# Editing a minibinder against the endoribonuclease YbeY

The target, YbeY from an Opitutae bacterium: MREPPSKLRLAISNRCDRLSFRDPEVMLFFHALFAAKTTVLHGDLSIVFLDDAEISDLHGRFLKEPIPTDVITFPGDAQEGFAGEICVSAETAWRESEERNIPFSRELCLYLAHGWLHLNGYDDCDEMDRLTMREAETEVLASAEKKGPLPAFSFS

The starting binder, 76 residues long: QVEINIYPAEFAFYLNQYYYEFKLIVKELKKIINEEQQEELEELKKEFIKARRNRDLEKMIKIIKKAEELLEKVEQ

Co-folded model of the target and the binder:
């Protein structure tokens, strides 16, 4: 008999050569997100860090808009023990962090939180949904920072 | 309590890409196939689910190719 998946398991893939981080710090960040917002997601959650070229390819292939974007989320399948996938562009995060004069780690963690909230049913299609999303992002990031430093992402 | 673990998921990104690629092909096929071709599609879907559960990337790729061939045939 095949054992069912555990509650949530993270698969972390770094596909951006210029990006560096430590996997356990990302795991702790998601642990803090879970503590701040209860989830019904179960099974395998895939976290993928990409450059602009690769996320543009995904955007074009699956969303028919071959332009760079910050976050793409792919829904899971509860019957298959698949919680979903969060793809983020580290290059976009670096560019935005430099342009806005904010820490790179904070910008990239915002993308991760955004993807997490999307998988948990938040939306940003209209103005009210966008406001609700931004409030939730602010809340979960503040909660995570109270528990410790954000993952130390670096971009070379 | 939610338990979060990092696991060594070889090819997780590719498994997921093939999963979504197949779903996209199925979405396009459902728009245009006849009843006979629907039976073929349902068999491909069953085979794909089994391949994914076994994490059999090679078989997933083969099934995607079969679905693409069906799409090309129908679009002629």
């Amino acid at each position: 008999m095949r054992e069912p998946p555990s509650k949530l398991r993270l698969a972390i893939s770094n596909r951006c050569d210029r990006l560096s981080f430590r996997d356990p710090e990302v795991m702790l960040f998601f642990h803090a997100l879970f503590a701040a917002k209860t989830t019904v997601l179960h099974g395998d959650l895939s976290i993928v860090f990409l450059d602009d070229a690769e996320i543009s390819d995904l955007h074009g292939r699956f969303l028919k808009e071959p332009i760079p974007t910050d976050v793409i989320t792919f829904p899971g399948d509860a019957q298959e023990g698949f919680a979903g996938e969060i793809c983020v562009s580290a290059e976009t995060a670096w560019r935005e962090s430099e342009e806005r004069n904010i820490p790179f780690s904070r910008e990239l963690c915002l993308y991760l939180a955004h993807g997490w909230l999307h998988l948990n049913g938040y939306d940003d299609c209209d103005e009210m949904d966008r406001l609700t999303m931004r409030e939730a992002e602010t809340e979960v990031l503040a909660s995570a920072e109270k528990k410790g430093p954000l993952p130390a992402f670096s971009f070379s | 309590q939610v338990e979060i673990n990092i696991y060594p998921a070889e090819f997780a990104f590719y498994l997921n890409q093939y999963y979504y690629e197949f779903k996209l092909i199925v979405k396009e096929l459902k728009k245009i196939i006849n009843e006979e071709q629907q039976e073929e599609l349902e068999e491909l879907k069953k085979e794909f689910i089994k391949a994914r559960r076994n994490r059999d990337l090679e078989k997933m790729i083969k099934i995607i190719k079969k679905a693409e061939e069906l799409l090309e045939k129908v679009e002629q």

The site had two parts. The binder's N-terminal strand paired with the backbone of target L8 and L10, beside a target helix bearing M27, H31 and F34. Binder helix 1 lay across target V48, L58, F62, F74 and E85, while helix 2 reached the target loop carrying E80 and F82.

All structures and binding effects here were computed, not measured at the bench. Each mutant was made from the baseline, meaning the best design up to that point.

## 1. Mutant Q1G/Y20H/K23R

Binder Y20 sat among target F62, F74, P75 and F82 and hydrogen-bonded to the backbone there, while Q1 and K23 had no steady partners. The edits appeared to improve predicted binding, and the mutant became the baseline. H20 kept the aromatic neighbors and hydrogen-bonded to target E85, while R23 bonded to the backbone of target P75 and G76. These polar links probably outweighed some packing lost at binder I6 and Y7.

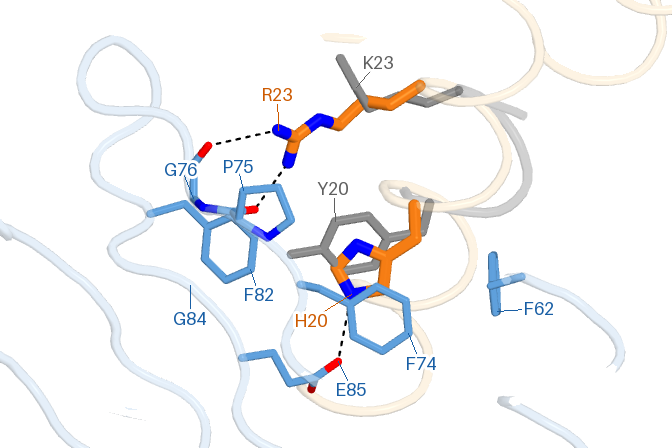
Y20H/K23R, with old side chains in gray, new ones in orange, and target F62, F74, P75, G76 and E85 in blue. These views use one predicted model apiece and draw its polar contacts as dashes; some don't hold up in repeat predictions, and the text doesn't count them.

## 2. Mutant Y14R/E21Q/R52I/R55Y

Binder R52 rested on target F82, Y14 and E21 grazed target R15 and F62 respectively, and R55 had no stable contact. The predicted consequence for complex formation was a large loss, and the baseline stayed. No reliable pose emerged. An arginine at 14 may have been repelled by target R15, and isoleucine at 52 may have fallen short of F82.

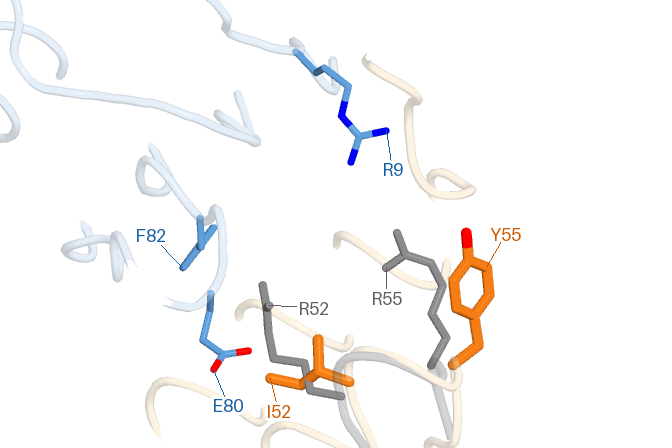
R52I/R55Y near target R9, E80 and F82.

## 3. Mutant A9H/N16L/Q17Y/H20M

Binder N16 and H20 both hydrogen-bonded to target E85, A9 met target S13, and Q17 engaged target L58 and R61. In the model, these edits strongly disfavored binding and were dropped. The binder could not be placed with confidence. Neither leucine nor methionine has a side-chain hydrogen-bond donor, so target E85 was probably left without partners.

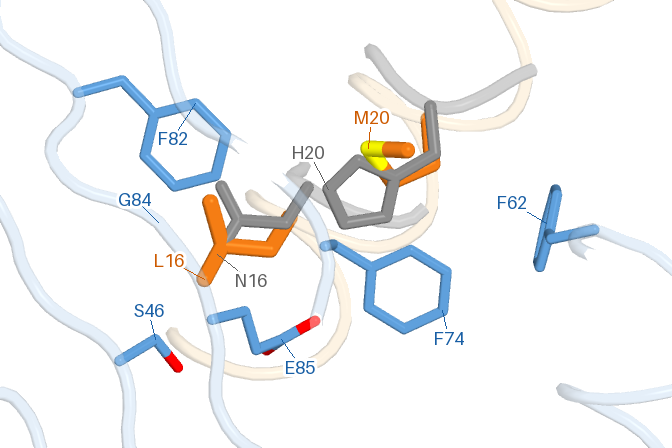
N16L/H20M among target F62, F74, F82 and E85.

## 4. Mutant E3M/F13I/R23Y/I49E

Binder F13 lay against target R15, V48 and L58. E3 paired with target K7, R23 held the backbone of target P75 and G76, and I49 touched target E80. Against the baseline, the computed outcome was strongly negative, and nothing was kept. With no dependable pose, the causes remained guesses: a lost aromatic ring at 13, lost hydrogen bonds at 23, or an acid facing target E80.

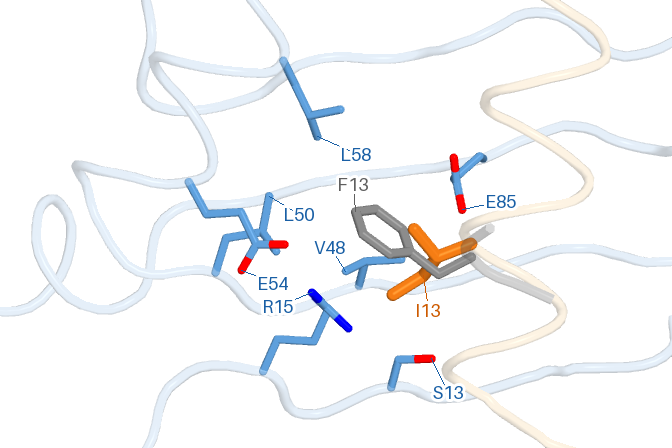
F13I beside target R15, V48 and L58.

## 5. Mutant F13Q/N16W/R55D

Binder F13 covered the patch around target V48, N16 contacted target F82 and E85, and R55 had no lasting partner. The prediction suggested much poorer binding, so the baseline stood. The complex was too uncertain to read. Glutamine likely covered the largely nonpolar patch poorly, and tryptophan may have been too bulky to replace asparagine.

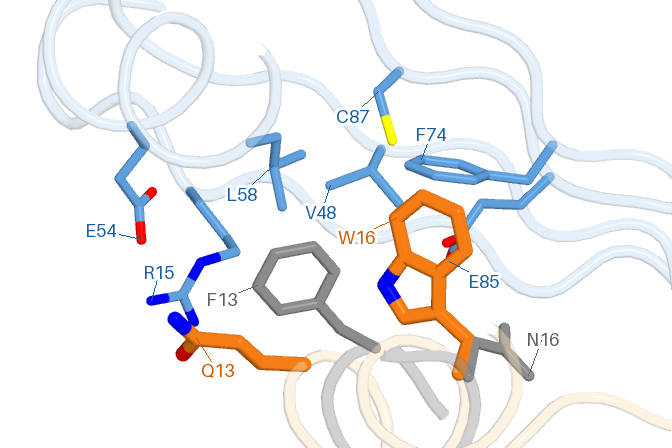
F13Q/N16W with target R15, V48, F74 and E85.

## 6. Mutant V2I/Q17L/K45R/R52W

Binder V2 touched target F34, Q17 met target L58 and R61, R52 leaned on target F82, and K45 made no steady contact. The edits appeared to strengthen modelled binding and were carried forward. I2 also reached target S6, R45 formed a salt bridge with target E80, and W52 stayed on F82, although L17 only brushed its neighbors. Binder E21 and R23 gained salt bridges to target R61 and D77 respectively. Added charge pairing and larger nonpolar surfaces may both have helped.

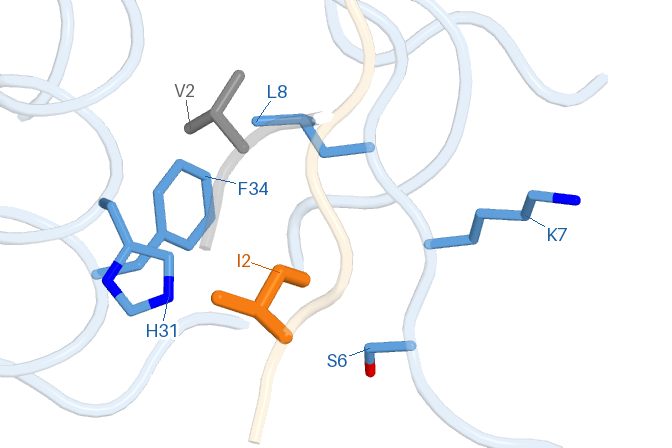
V2I near target S6, L8, H31 and F34.

## 7. Mutant N5S/A9G/I49F/R55Y

Binder N5 paired through its backbone with target L8 and L10, A9 touched target A11 and S13, I49 met target E80, and R55 was unengaged. The computed effect on complex formation was a gain, making this the baseline. S5 kept the pairing, F49 stayed on E80, G9 skimmed A11 and Y55 found no partner, while binder R45 lost its salt bridge. These contacts did not explain the gain.

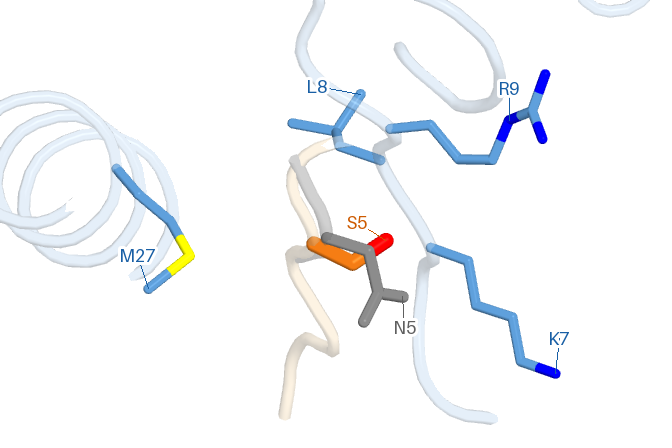
N5S alongside target K7, L8, R9 and M27.

## 8. Mutant I6A/L24E/F49Y/R53K

Binder I6 contacted target I12, D23 and M27, L24 lay on target F62, and F49 and R53 both met target E80. The edits had a roughly neutral influence on predicted binding and were not adopted. A6 retained only M27 and E24 left F62, while Y49 stayed on E80 and K53 formed a salt bridge with it. The charge pair may have offset the lost packing, or that packing mattered little.

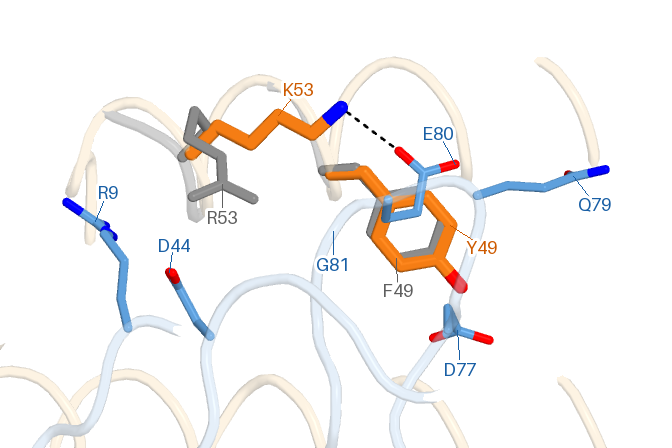
F49Y/R53K near target D77, E80 and G81.

## 9. Mutant I4P/F11L/Y19L/E21A

Binder I4 nestled among target L8, L10, M27, F30 and H31. Y19 contacted target D77 and F82, E21 paired with target R61, and F11 had no steady contact. Compared with the baseline, the computed outcome was positive, and this mutant replaced it. P4 touched only M27, L19 kept F82, and A21 grazed target F62. Target D77 traded its salt bridge with binder R23 for one with R45, and R23 took over from binder H20 against F82. Proline may have stiffened the strand in a useful shape, but the contacts offered no clear explanation.

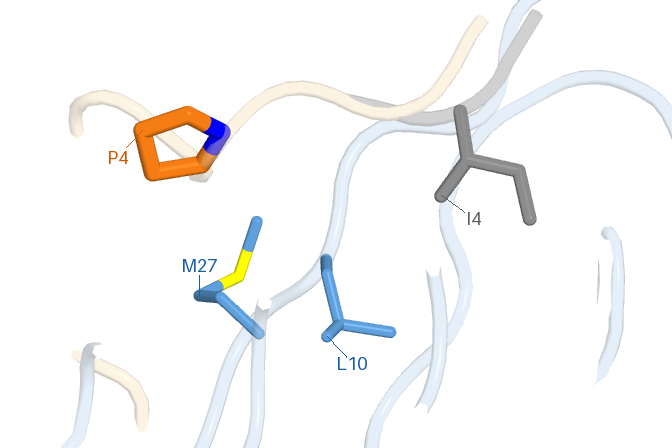
I4P next to target L10 and M27.

## 10. Mutant E3D/L17F/A21D/R45K

Binder E3 paired with the target strand and formed a salt bridge with its R9. L17 and, faintly, A21 touched target F62, while R45 bridged target D77 and E80. Modelling suggested much poorer binding, and the edits were discarded. No trustworthy pose was found. Although the edits at 3 and 45 preserved charge, they changed reach and geometry, and phenylalanine may have crowded position 17.

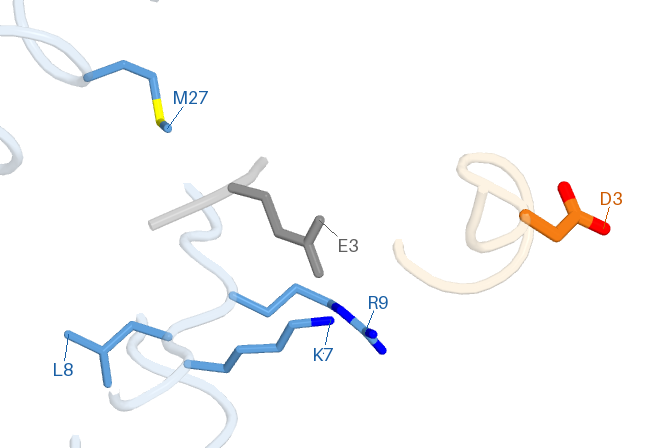
E3D beside target K7, L8 and R9.

## 11. Mutant E3D/E10S/A12V/R53M

Binder E3, E10 and R53 formed salt bridges with target R9, R15 and E80 respectively, and A12 lightly touched target A11, S46 and E85. The edits appeared to impair predicted binding severely, leaving the baseline in place. D3 and M53 had no steady partners, S10 hydrogen-bonded to R15, and V12 rested on A11. Binder G1 and I2 also came away from target L8. Lost salt bridges and a loosened strand were the likely causes.

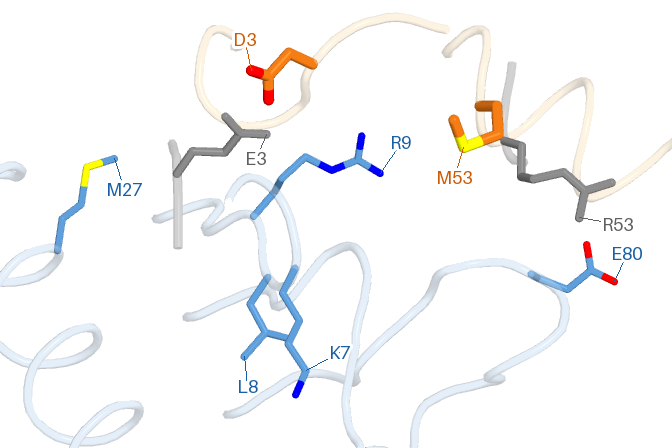
E3D/R53M with target L8, R9 and E80.

## 12. Mutant F13A/L19H/F49T

Binder F13 lay on target R15 and V48, L19 on target F82, and F49 on target E80. The modelled consequence for the complex was a large loss, and the mutant was set aside. Its placement was uncertain. Each edit removed nonpolar surface, and alanine at 13 probably left a gap over V48.

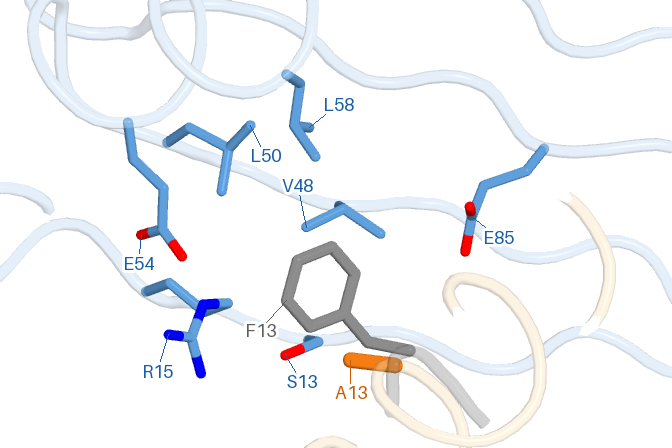
F13A facing target R15, V48 and L58.

## 13. Mutant P4V/A12P/H20L/R45S

Binder H20 touched target F62 and F74 and hydrogen-bonded to target E85. P4 met target M27, A12 skimmed the target sheet, and R45 paired with target D77 and E80. These interface edits heavily disfavored computed binding, and none was retained. No convincing complex resulted. Proline at 12 could have distorted helix 1, and the edits at 20 and 45 removed partners for the target's acids.

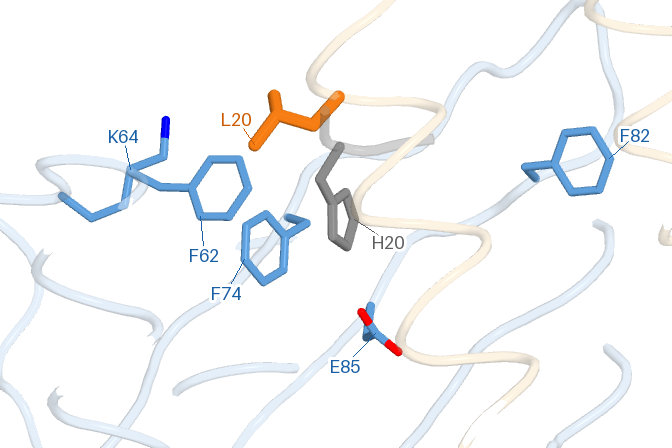
H20L among target F62, F74, F82 and E85.

## 14. Mutant P4T/E10R/L24G/W52M

Binder E10 bonded to target S13 and R15, P4 touched target M27, L24 met target F62, and W52 covered target G81 and F82. Relative to the baseline, which stayed, the computed result was sharply negative. The pose was unresolved. Charge reversal beside R15 was a plausible cause, as were a helix-weakening glycine and the loss of tryptophan's broad ring.

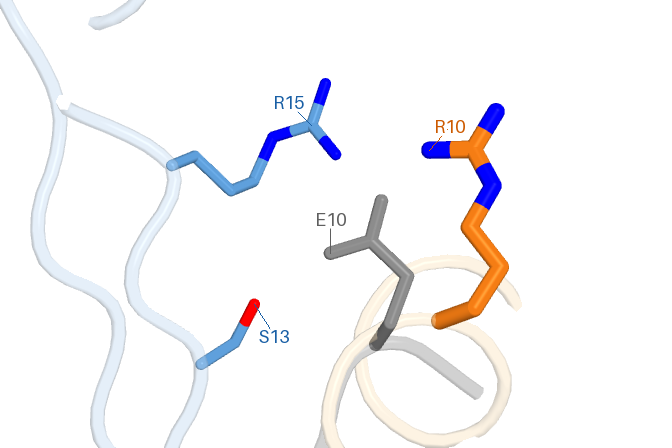
E10R beside target S13 and R15.

## 15. Mutant Y14Q/L15Q/L24M/I64R

Of these binder residues, only L24 had a steady contact, with target F62. The prediction suggested essentially unchanged binding, so the baseline was kept. M24 still lay on F62, the other edited positions stayed unengaged, and binder H20 regained target F82. Methionine apparently served as well as leucine, being similarly sized and nonpolar.

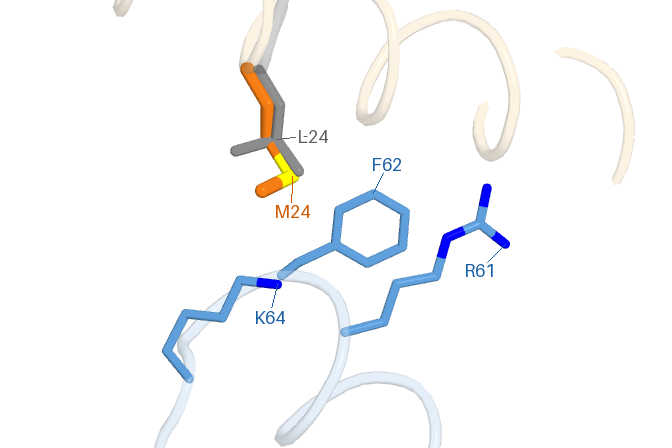
L24M near target R61, F62 and K64.

## 16. Mutant A12M/L19F/A21T

Binder A12 sat lightly against target A11, S46 and E85, L19 touched target F82, and A21 grazed target F62. The edits appeared to weaken predicted binding and were not carried forward. M12 pressed on target A11 and D44, F19 reached target D77 as well as F82, and T21 changed little. Binder R45, however, lost its salt bridges to target D77 and E80. The extra bulk may have disturbed the fit against that acidic loop.

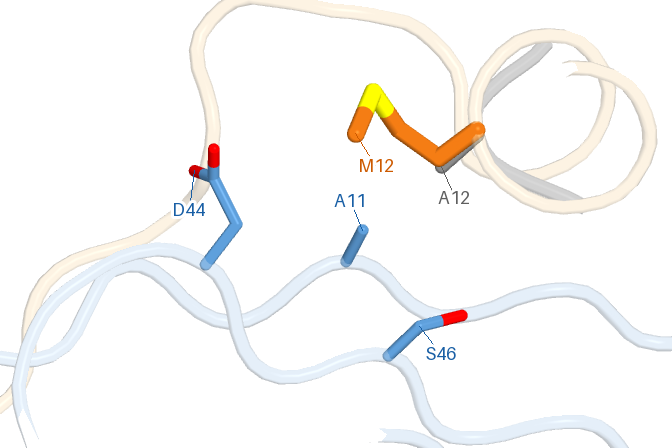
A12M with target A11, D44 and S46.

## 17. Mutant E3R/F13Y/L17F/R53T

Binder E3 and R53 paired with target R9 and E80 respectively, F13 covered target R15 and V48, and L17 met target F62. For complex formation, the predicted result was a large loss, and the baseline held. No contacts could be assigned reliably. Arginine at 3 probably repelled R9, and threonine could not replace the salt bridge at 53. L17F had also been part of mutant 10, but was never tested alone.

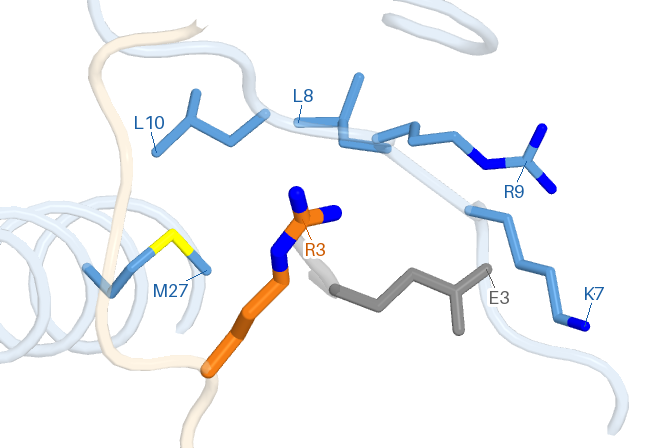
E3R alongside target K7, L8, R9 and L10.

## 18. Mutant I2M/E10L/F13Y/R23M

Binder I2 sat among target L8, F30, H31 and F34. E10 bonded to target S13 and R15, F13 lay over target V48, and R23 held the backbone of target P75 and G76. The edits strongly disfavored modelled binding and were dropped. The binder had no well-defined position. Nonpolar side chains at 10 and 23 could not supply the former polar bonds, and the tyrosine hydroxyl may have fitted poorly near V48.

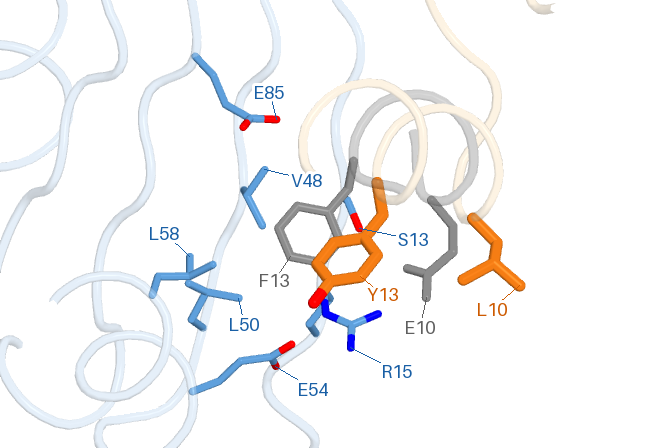
E10L/F13Y near target S13, R15, V48 and L58.

## The best design and what the target wants

Mutant 9 was the best design, with far better predicted binding than the start. It combined the edits of mutants 1, 6, 7 and 9.

Its sequence: GIEPSIYPGELAFYLNLYLHAFRLIVKELKKIINEEQQEELEELRKEFFKAWRNYDLEKMIKIIKKAEELLEKVEQ

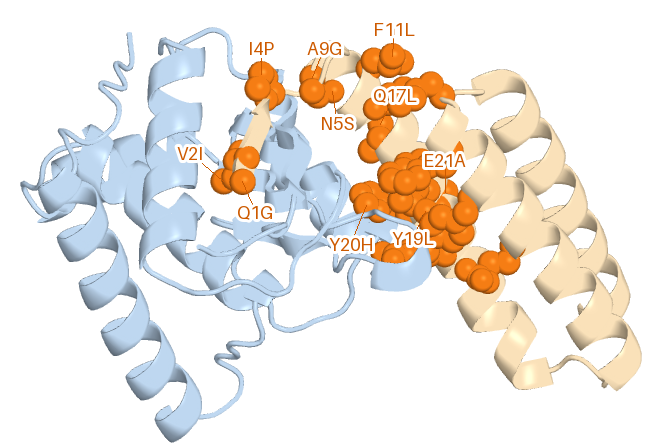
The final complex, with the target in pale blue, the binder in pale orange, and side chains that differ from the start as orange spheres.

Because edits always came in groups, the preferences at single positions are inferences. At the binder's N terminus, the predictions favored backbone pairing with target L8 and L10, a branched nonpolar residue at 2 against target F30 and F34, and glutamate at 3 to reach target R9.

On helix 1, they favored glutamate at 10 for target S13 and R15, phenylalanine at 13 over target V48, and the hydrogen-bond donors N16 and H20 for target E85. Aliphatic side chains suited 17 and 24 against target F62, and 19 against target F82. The target loop from P75 to F82 was best matched by arginine at 23 for its backbone, positive charges at 45 and 53 for its acids, and aromatic rings at 49 and 52.

The predictions went against every mutant that replaced binder E3, E10, F13 or N16, put a nonpolar residue at 20, removed the arginine at 23, or enlarged A12. Positions without steady target contact, such as 11, 15, 55 and 64, appeared to offer the most freedom.